# A Nanobody Against an ESAT-6-like Protein: Side Chains on a Charged Helical Surface

The target is an ESAT-6-like protein from Eubacteriales, shown here as a chain that may be one domain of the whole.

Target sequence: MAQGKIIVETAQLDAASAKVGELAGTYKGEYEKLYKLVEELQASWAGADNTAYTTQIEGFRDDFEKMYTLMTDYSDFLKTTAKRYRDTQDERKTAAAKLRTNA

The binder is a nanobody, a single antibody domain that makes its contacts through three loops, CDR1, CDR2 and CDR3.

Starting nanobody: QVQLVESGGGSVQAGGSLRLSCAASGSTSSIRYLGWFRQAPGKEREGVAALYVRGGTTYYADSVKGRFTVSLDNAKNTVYLQMNSLKPEDTALYYCAALVKKRIGALRPEPYDYWGQGTQVTVSA

In silico complex, binder last:
Amino acid sequence: MAQGKIIVETAQLDAASAKVGELAGTYKGEYEKLYKLVEELQASWAGADNTAYTTQIEGFRDDFEKMYTLMTDYSDFLKTTAKRYRDTQDERKTAAAKLRTNA
Amino acid sequence: QVQLVESGGGSVQAGGSLRLSCAASGSTSSIRYLGWFRQAPGKEREGVAALYVRGGTTYYADSVKGRFTVSLDNAKNTVYLQMNSLKPEDTALYYCAALVKKRIGALRPEPYDYWGQGTQVTVSA
């Protein structure tokens, strides 16, 4: 039944949310390290004034940042979805409890 | 367009501290980097510290690592340079700069599009 699977899915959704959030943090840390290295390299690099090349490199940073935002948005979505399903289950438990006590 | 106004310069004895401020106004949402540069008499302008606005990553010249800290107050559009353990060789005219275009080179002056007027820092022995 769909209701029985909701309990299992919420635990899986919370676990997936936590894992995606962890991976997002690791991903951000790695590209931040990459761009620190890029800046160190450029400080001694004879072609550092090439506008097209530097624009492309900084454009890759924009792409990494977009992916990070997508990962955190997805992590938040999974967490919110799990909460919504739990809230629905709690409402059903409360309604069922009221029927028993009013009998 | 971006306008930058520095403040906080002055004279201090070696070992002392100063905090520079740079207030940004105008099209500030387009700023990618805020940087601090300095120029001593007879020397070329050099990068001191910079901050990538969107991620908060900071960059420091080797000569100031551990002594200087750059930070940003987004609500006030103000970048700060906290300068501790000052040395006579830190004496220079300090500039705030903003980079709005997609370029790398956070500690190089050439990519920066907008500049402040500068504030003098003098460190006496």

Residues are numbered sequentially along each chain, not by an antibody scheme. All structures and all effects on binding described here are computed; none has been measured.

The site lies on target helices and is rich in charge. Glu39, Glu58, Asp62 and Glu65 are acidic, Lys36 and Arg61 are basic, and Val38 and Ile57 offer a small greasy patch. In the starting model, the binder's Arg32 (CDR1), Arg54 (CDR2) and Lys102 (CDR3) form salt bridges with the acidic residues. Tyr33, Tyr52 and Tyr59 add hydrogen bonds, Ile104 covers the greasy patch, and Gly105 and Ala106 bond to Glu39 through their backbones. This design is the first reference; each step mutates the current reference.

## Step 1: R32K, T57W and R108F

This step changes one residue in each CDR, and the triple mutant is predicted to bind more weakly, so the reference stands. Arg32 pairs with Glu58 and Asp62, Thr57 rests on Lys36, and Arg108 pairs with Asp49. The model places none of the replacements with confidence. R108F removes a positive charge near an acid, a plausible cost, but the three effects cannot be separated.

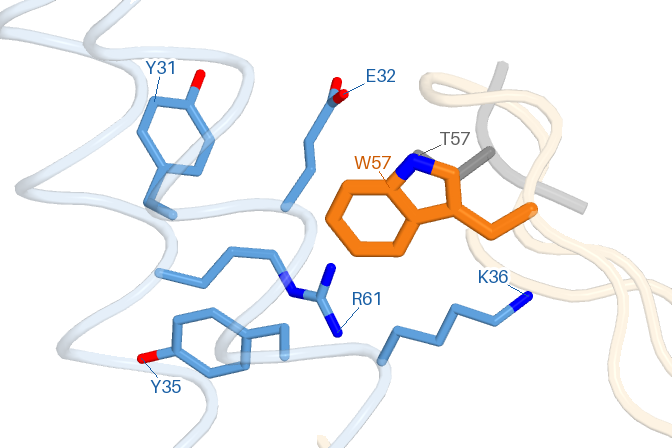
T57W, with the old side chain in gray, the new one in orange and target residues Glu32, Tyr35, Lys36 and Arg61 among those in blue. The close-ups each come from a single predicted structure, whose polar contacts are dashed; the description keeps to bonds found in a majority of the models.

## Step 2: Y52N and K102Y

With one mutation in CDR2 and one in CDR3, the double mutant is also expected to bind more weakly and is set aside. Tyr52 packs against Arg61 and Glu65 and hydrogen-bonds to Glu65; Lys102 lies on Glu58 and forms a salt bridge with Asp62. Neither new side chain has a dependable position. K102Y gives up the charge that pairs with Asp62, which may contribute to the loss, though Y52N could matter as well.

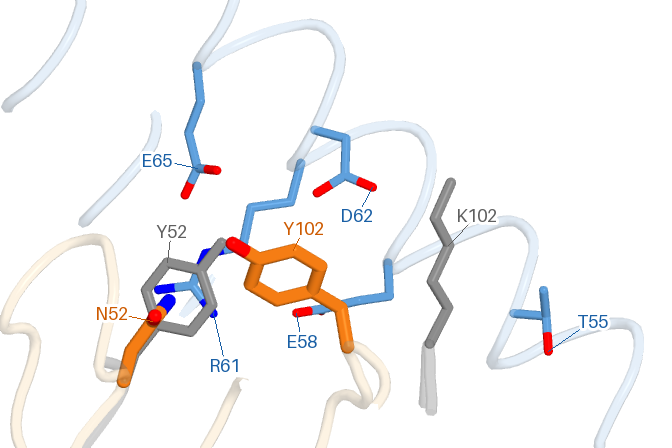
K102Y and Y52N laid onto the earlier design's pose, near target residues Thr55, Glu58, Arg61, Asp62 and Glu65.

## Step 3: A106Y

This single CDR3 mutation is predicted to make the nanobody bind more tightly, and it becomes part of the reference. Ala106 offers only its backbone hydrogen bond to Glu39. Tyr106 keeps that bond, packs against Glu39 and Glu58, and hydrogen-bonds to Glu58. Nearby, Arg32 and Thr57 gain hydrogen bonds to Glu58's backbone and Glu32, while Tyr52 and Arg54 lose polar contacts with Glu65. The likely benefit is a side chain with both an aromatic surface and a polar hydroxyl.

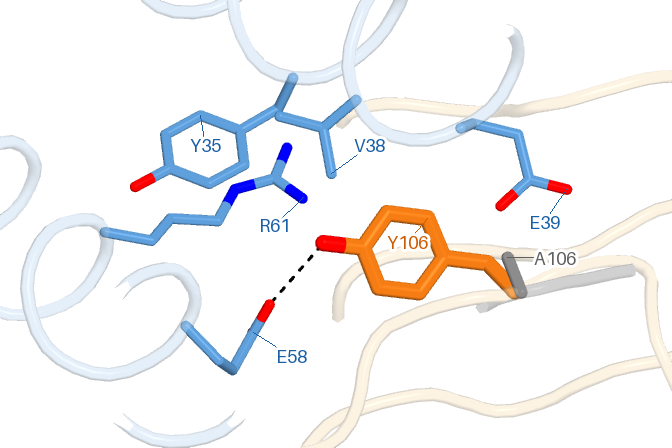
A106Y beside target residues Tyr35, Val38, Glu39, Glu58 and Arg61.

## Step 4: R103D

Reversing the charge at this CDR3 position is predicted to weaken binding greatly, and the reference is kept. Arg103 only grazes Glu58, and Asp103 has no reliable placement. A negative charge near Glu58 could be unfavorable in this setting, but so slight a starting contact does not account for so large a loss.

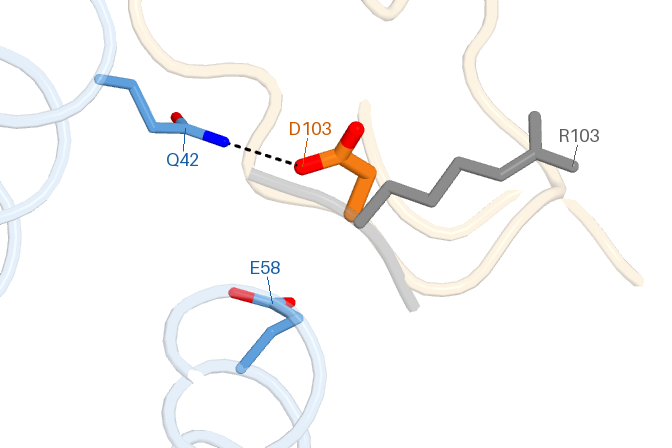
R103D near target residues Gln42 and Glu58.

## Step 5: T58D and K102F

This pair, in CDR2 and CDR3, is predicted to bind far more weakly and is dropped. Thr58 bonds to Lys36 through its backbone, while Lys102 packs on Thr55 and Glu58 and pairs with Asp62. Both replacements are left unsettled by the model. Phenylalanine cannot replace lysine's charge opposite Asp62, a probable part of the cost, though T58D is not tested separately here.

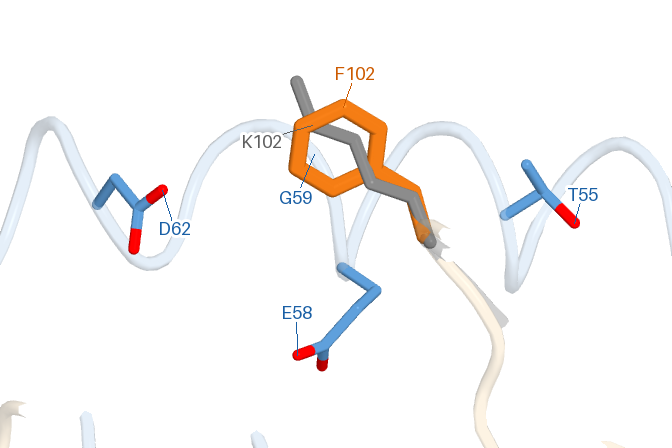
K102F near target residues Thr55, Glu58, Gly59 and Asp62.

## Step 6: Y106R

Replacing the new tyrosine with arginine is predicted to weaken binding greatly, so Tyr106 stays. Tyr106 packs on Glu39 and Glu58 and hydrogen-bonds to the latter. Arg106 has no trusted pose. Its positive charge might be expected to suit two glutamates, so charge alone is a poor guide here; losing the aromatic ring is a likelier reason.

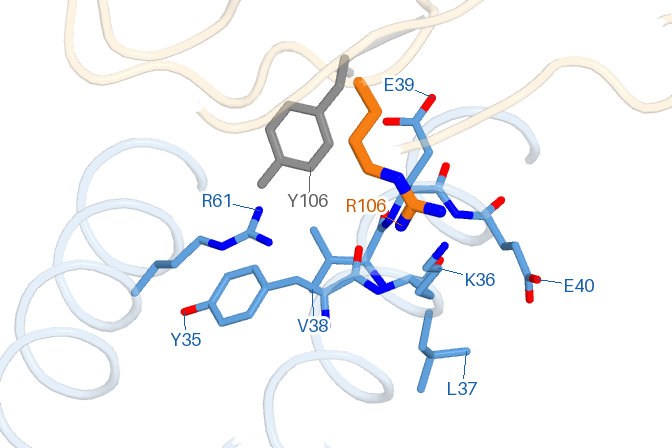
Y106R laid onto the earlier design's pose, around target residues Val38, Glu39, Glu40 and Arg61.

## Step 7: R54K and T57A

These two CDR2 mutations together are predicted to give tighter binding, and both enter the reference. Lys54 packs on Glu65 as Arg54 does. Ala57 gives up threonine's hydrogen bond to Glu32 but packs against that residue, and Arg108 gains a hydrogen bond to Gln42. Lysine preserves the positive charge in an acidic area, which may be why the change is tolerated; the pair does not show which mutation helps.

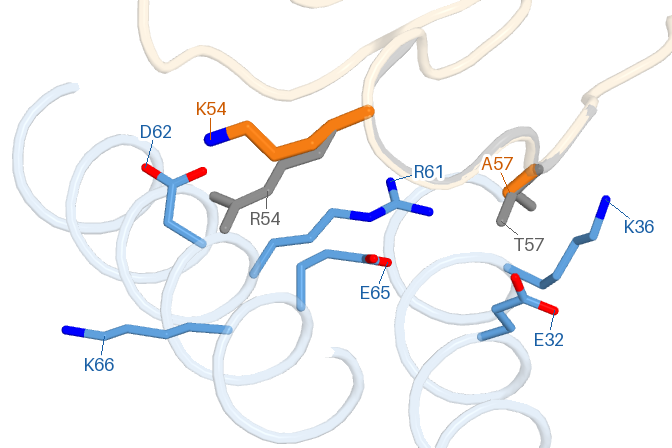
T57A and R54K near target residues Glu32, Lys36, Asp62 and Glu65.

## Step 8: Y33G and Y59G

Cutting back a tyrosine in CDR1 and another in CDR2 is predicted to weaken binding greatly, and the reference is unchanged. Tyr33 hydrogen-bonds to Glu58 and Arg61 and packs on Glu58. Tyr59 packs on Lys36 and Glu39 and hydrogen-bonds to Arg61. Glycine has no side chain with which to make any of these contacts, a sufficient likely explanation for the pair, though not for either position alone.

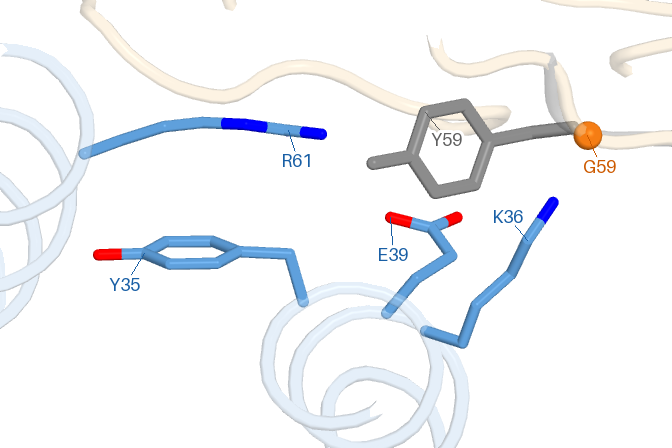
Y59G laid onto the earlier design's pose, near target residues Tyr35, Lys36, Glu39 and Arg61.

## Step 9: Y52F, L99K and R103D

This combination, one mutation in CDR2 and two in CDR3, is predicted to bind more tightly and becomes the reference. Phe52 keeps the packing on Arg61 and Glu65. Residue 99 has no steady target contact before or after. Asp103 now hydrogen-bonds to Thr54 and packs on it, while Arg32 loses a bond to Glu58's backbone. R103D alone is unfavorable in the earlier reference, so its effect appears to depend on its surroundings; which of the other changes matters remains unknown.

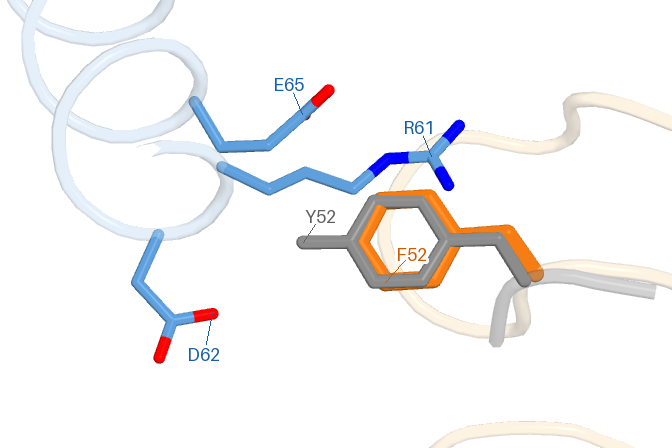
Y52F near target residues Arg61, Asp62 and Glu65.

## Step 10: R32W, D103Y and L107F

Three larger aromatic residues, one in CDR1 and two in CDR3, are together predicted to bind far more weakly, and none is kept. Arg32 pairs with Glu58 and Asp62, Asp103 bonds to Thr54, and Leu107 bonds to Glu39 through its backbone. No replacement is confidently positioned. Tryptophan cannot supply arginine's charge, one plausible cost among three mixed changes.

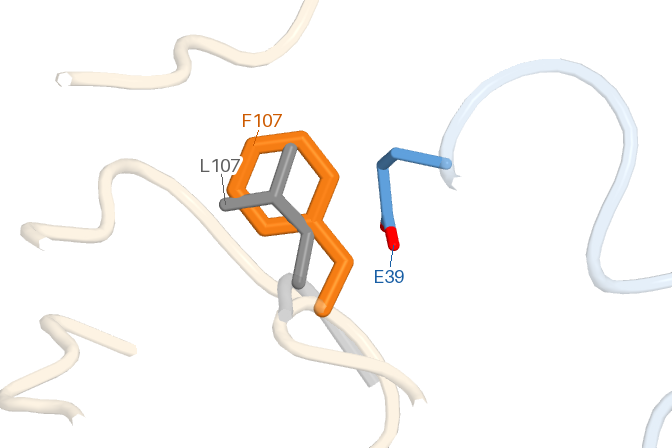
L107F laid onto the earlier design's pose, beside target residue Glu39.

## Step 11: G55D and Y59R

Both mutations fall in CDR2, and the pair is predicted to bind far more weakly, leaving the reference in place. Gly55 makes a backbone hydrogen bond to Lys28; Tyr59 packs on Lys36 and Glu39 and bonds to Arg61. The new side chains lack dependable poses. Y59R brings a positive charge toward Lys36 and Arg61, where repulsion is likely, but G55D may also contribute.

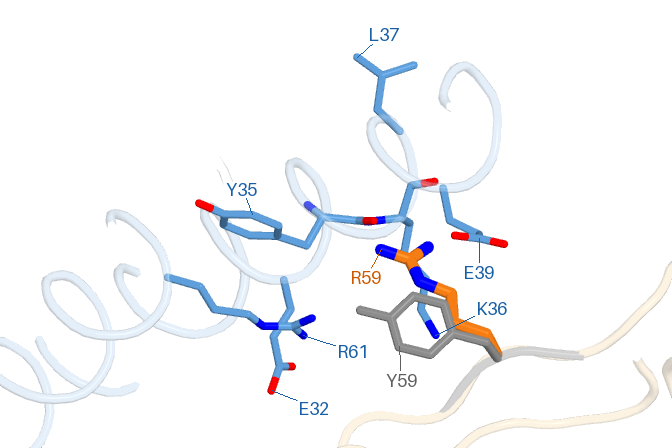
Y59R laid onto the earlier design's pose, near target residues Lys36, Glu39 and Arg61.

## Step 12: D103A and G105L

These CDR3 mutations are together predicted to weaken binding greatly, and they are not carried forward. Ala103 loses the hydrogen bond to Thr54 and keeps only marginal contact. Leu105 gains packing on Gln42, yet Tyr106 and Leu107 lose their backbone bonds to Glu39, and Tyr106 no longer packs on Glu58. The added greasy contact seems not to repay the lost polar ones.

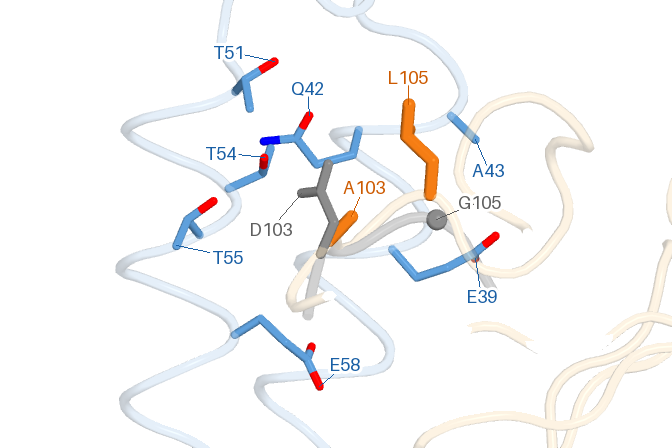
D103A and G105L near target residues Glu39, Gln42, Thr54 and Glu58.

## Step 13: Y59F and I104W

This CDR2 and CDR3 pair is predicted to bind far more weakly, and the reference remains. Tyr59 hydrogen-bonds to Arg61, while Ile104 packs among Val38, Gln42, Trp45, Thr54 and Ile57. Neither replacement settles into a clear pose. Phenylalanine lacks the hydroxyl and tryptophan is much larger than isoleucine; either difference could hurt.

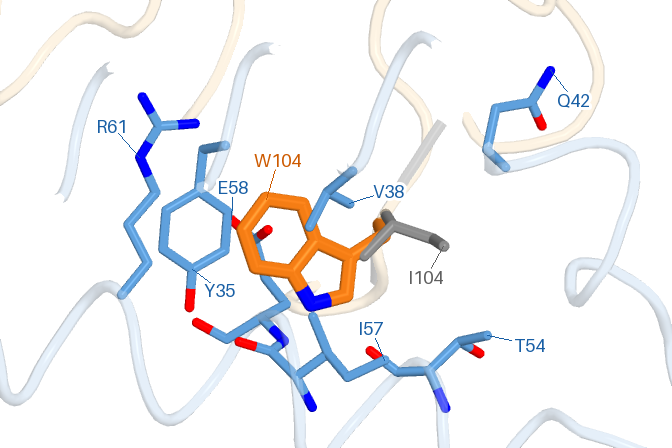
I104W laid onto the earlier design's pose, among target residues Val38, Gln42, Thr54 and Ile57.

## Step 14: L107F

Tested alone, this CDR3 mutation is predicted to weaken binding greatly, so Leu107 is retained. Phe107 keeps the backbone bond to Glu39 and even packs on that residue. Elsewhere, Thr58 loses its backbone bond to Lys36, Tyr59 its packing on Glu39, and Asp103 its packing on Thr54. The bulkier ring probably disturbs its neighbors more than its own contact helps.

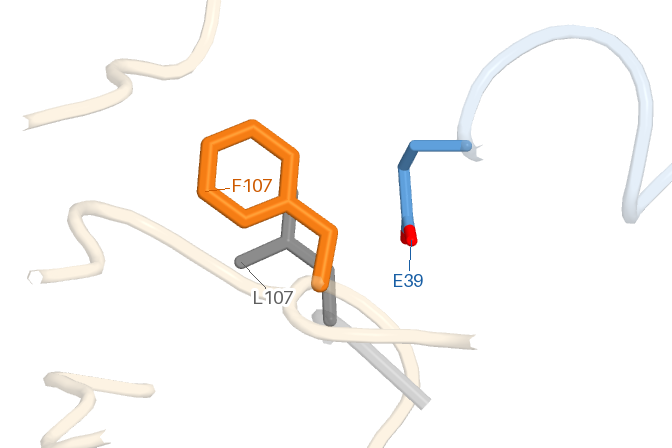
L107F beside target residue Glu39.

## Step 15: I104F

Enlarging this CDR3 side chain is predicted to make binding weaker, and isoleucine stays. Phe104 reaches Tyr35 and Glu58 but leaves Trp45. Asp103 loses both its contacts with Thr54, and Arg108 no longer packs on Gln42. The larger ring seems to gain surface at its neighbors' expense.

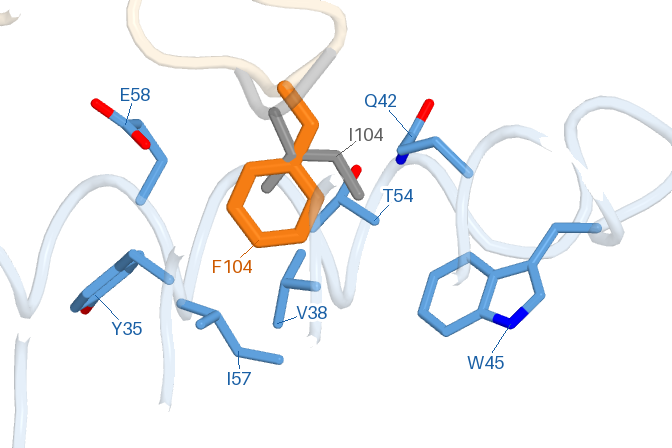
I104F among target residues Tyr35, Val38, Gln42, Trp45 and Ile57.

## Step 16: T58D, K102H and L107K

The triple mutant, spanning CDR2 and CDR3, is predicted to bind far more weakly and is discarded. It alters the residues that bond through their backbones to Lys36 and Glu39, along with the lysine paired with Asp62. All three new side chains are poorly defined. Histidine is usually less charged than lysine, so a weaker pairing with Asp62 is one possible cause among several.

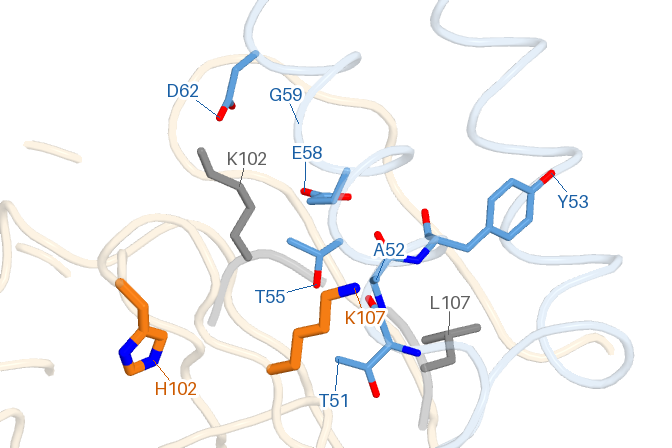
K102H and L107K laid onto the earlier design's pose, near target residues Thr55, Glu58 and Asp62.

## Step 17: T58L

This lone CDR2 mutation is predicted to yield weaker binding, and threonine is kept. Leu58 retains the backbone bond to Lys36, while Asp103 loses packing on Thr54 and Arg108 its hydrogen bond to Gln42. These distant changes accompany the loss, but the contacts do not show how residue 58 causes it.

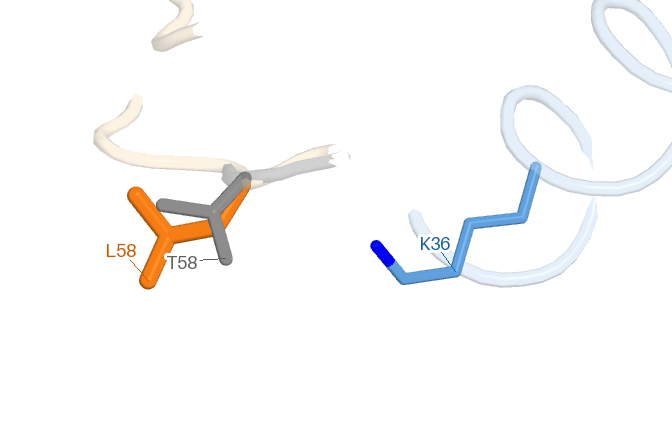
T58L beside target residue Lys36.

## Step 18: A57T and Y106A

Restoring the starting residues at these CDR2 and CDR3 positions is predicted to weaken binding greatly, so the reference holds. Thr57 gains hydrogen bonds to Glu32 and Arg61, but Ala106 keeps only the backbone bond to Glu39, without tyrosine's packing or its bond to Glu58. Loss of the aromatic side chain is the likelier cause, in keeping with the gain from A106Y alone.

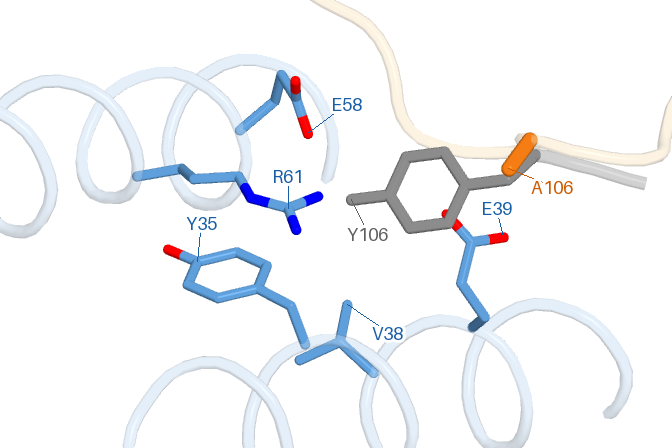
Y106A near target residues Tyr35, Val38, Glu39, Glu58 and Arg61.

## The final design

The best design is the one reached with Y52F, L99K and R103D, which also carries A106Y, R54K and T57A. It is predicted to bind far more tightly than the starting nanobody, with moderate confidence in its modelled interface.

Final nanobody: QVQLVESGGGSVQAGGSLRLSCAASGSTSSIRYLGWFRQAPGKEREGVAALFVKGGATYYADSVKGRFTVSLDNAKNTVYLQMNSLKPEDTALYYCAAKVKKDIGYLRPEPYDYWGQGTQVTVSA

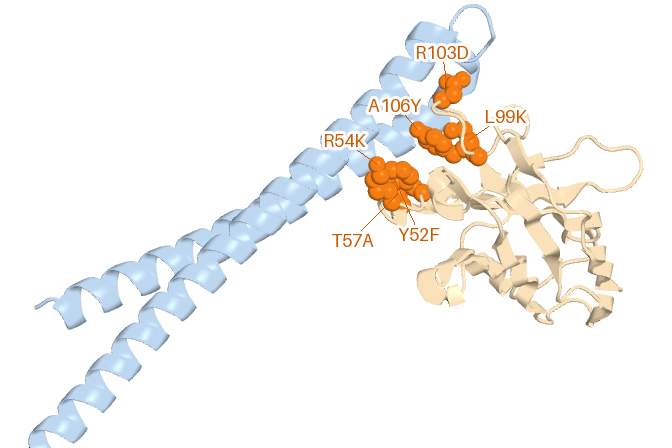
The whole final complex, with the target in pale blue, the binder in pale orange and the side chains that differ from the start as orange spheres.

## What this target wants from a binder

The predictions favor a binder that meets the acidic stretch around Glu58, Asp62 and Glu65 with positive charge. Arg32, Lys54 and Lys102 do this in the final model. Every replacement of Lys102 comes with weaker predicted binding, though always alongside other mutations.

Position 106 has the clearest lesson: tyrosine outperforms alanine in a direct test, and arginine fails on its own. An aromatic side chain with a hydroxyl suits the surface formed by Glu39 and Glu58. Tyr33 and Tyr59 appear to play similar roles near Arg61, but their mutations are tested only in combinations. At position 52, phenylalanine is acceptable within a favorable trio.

The greasy patch around Val38 and Ile57 favors isoleucine at position 104. Phenylalanine is worse there by itself, and tryptophan fares badly in a pair. Leu107 and Thr58 also merit keeping: L107F and T58L each weaken predicted binding alone, even though the backbone bonds at those positions survive.

Position 103 calls for caution. Aspartate is harmful in one setting and part of an improvement in another, where it meets Thr54. The broader advice is to avoid bulk that disturbs neighboring contacts, to avoid losing positive charge opposite the acids, and to retest a mutation when its surroundings change.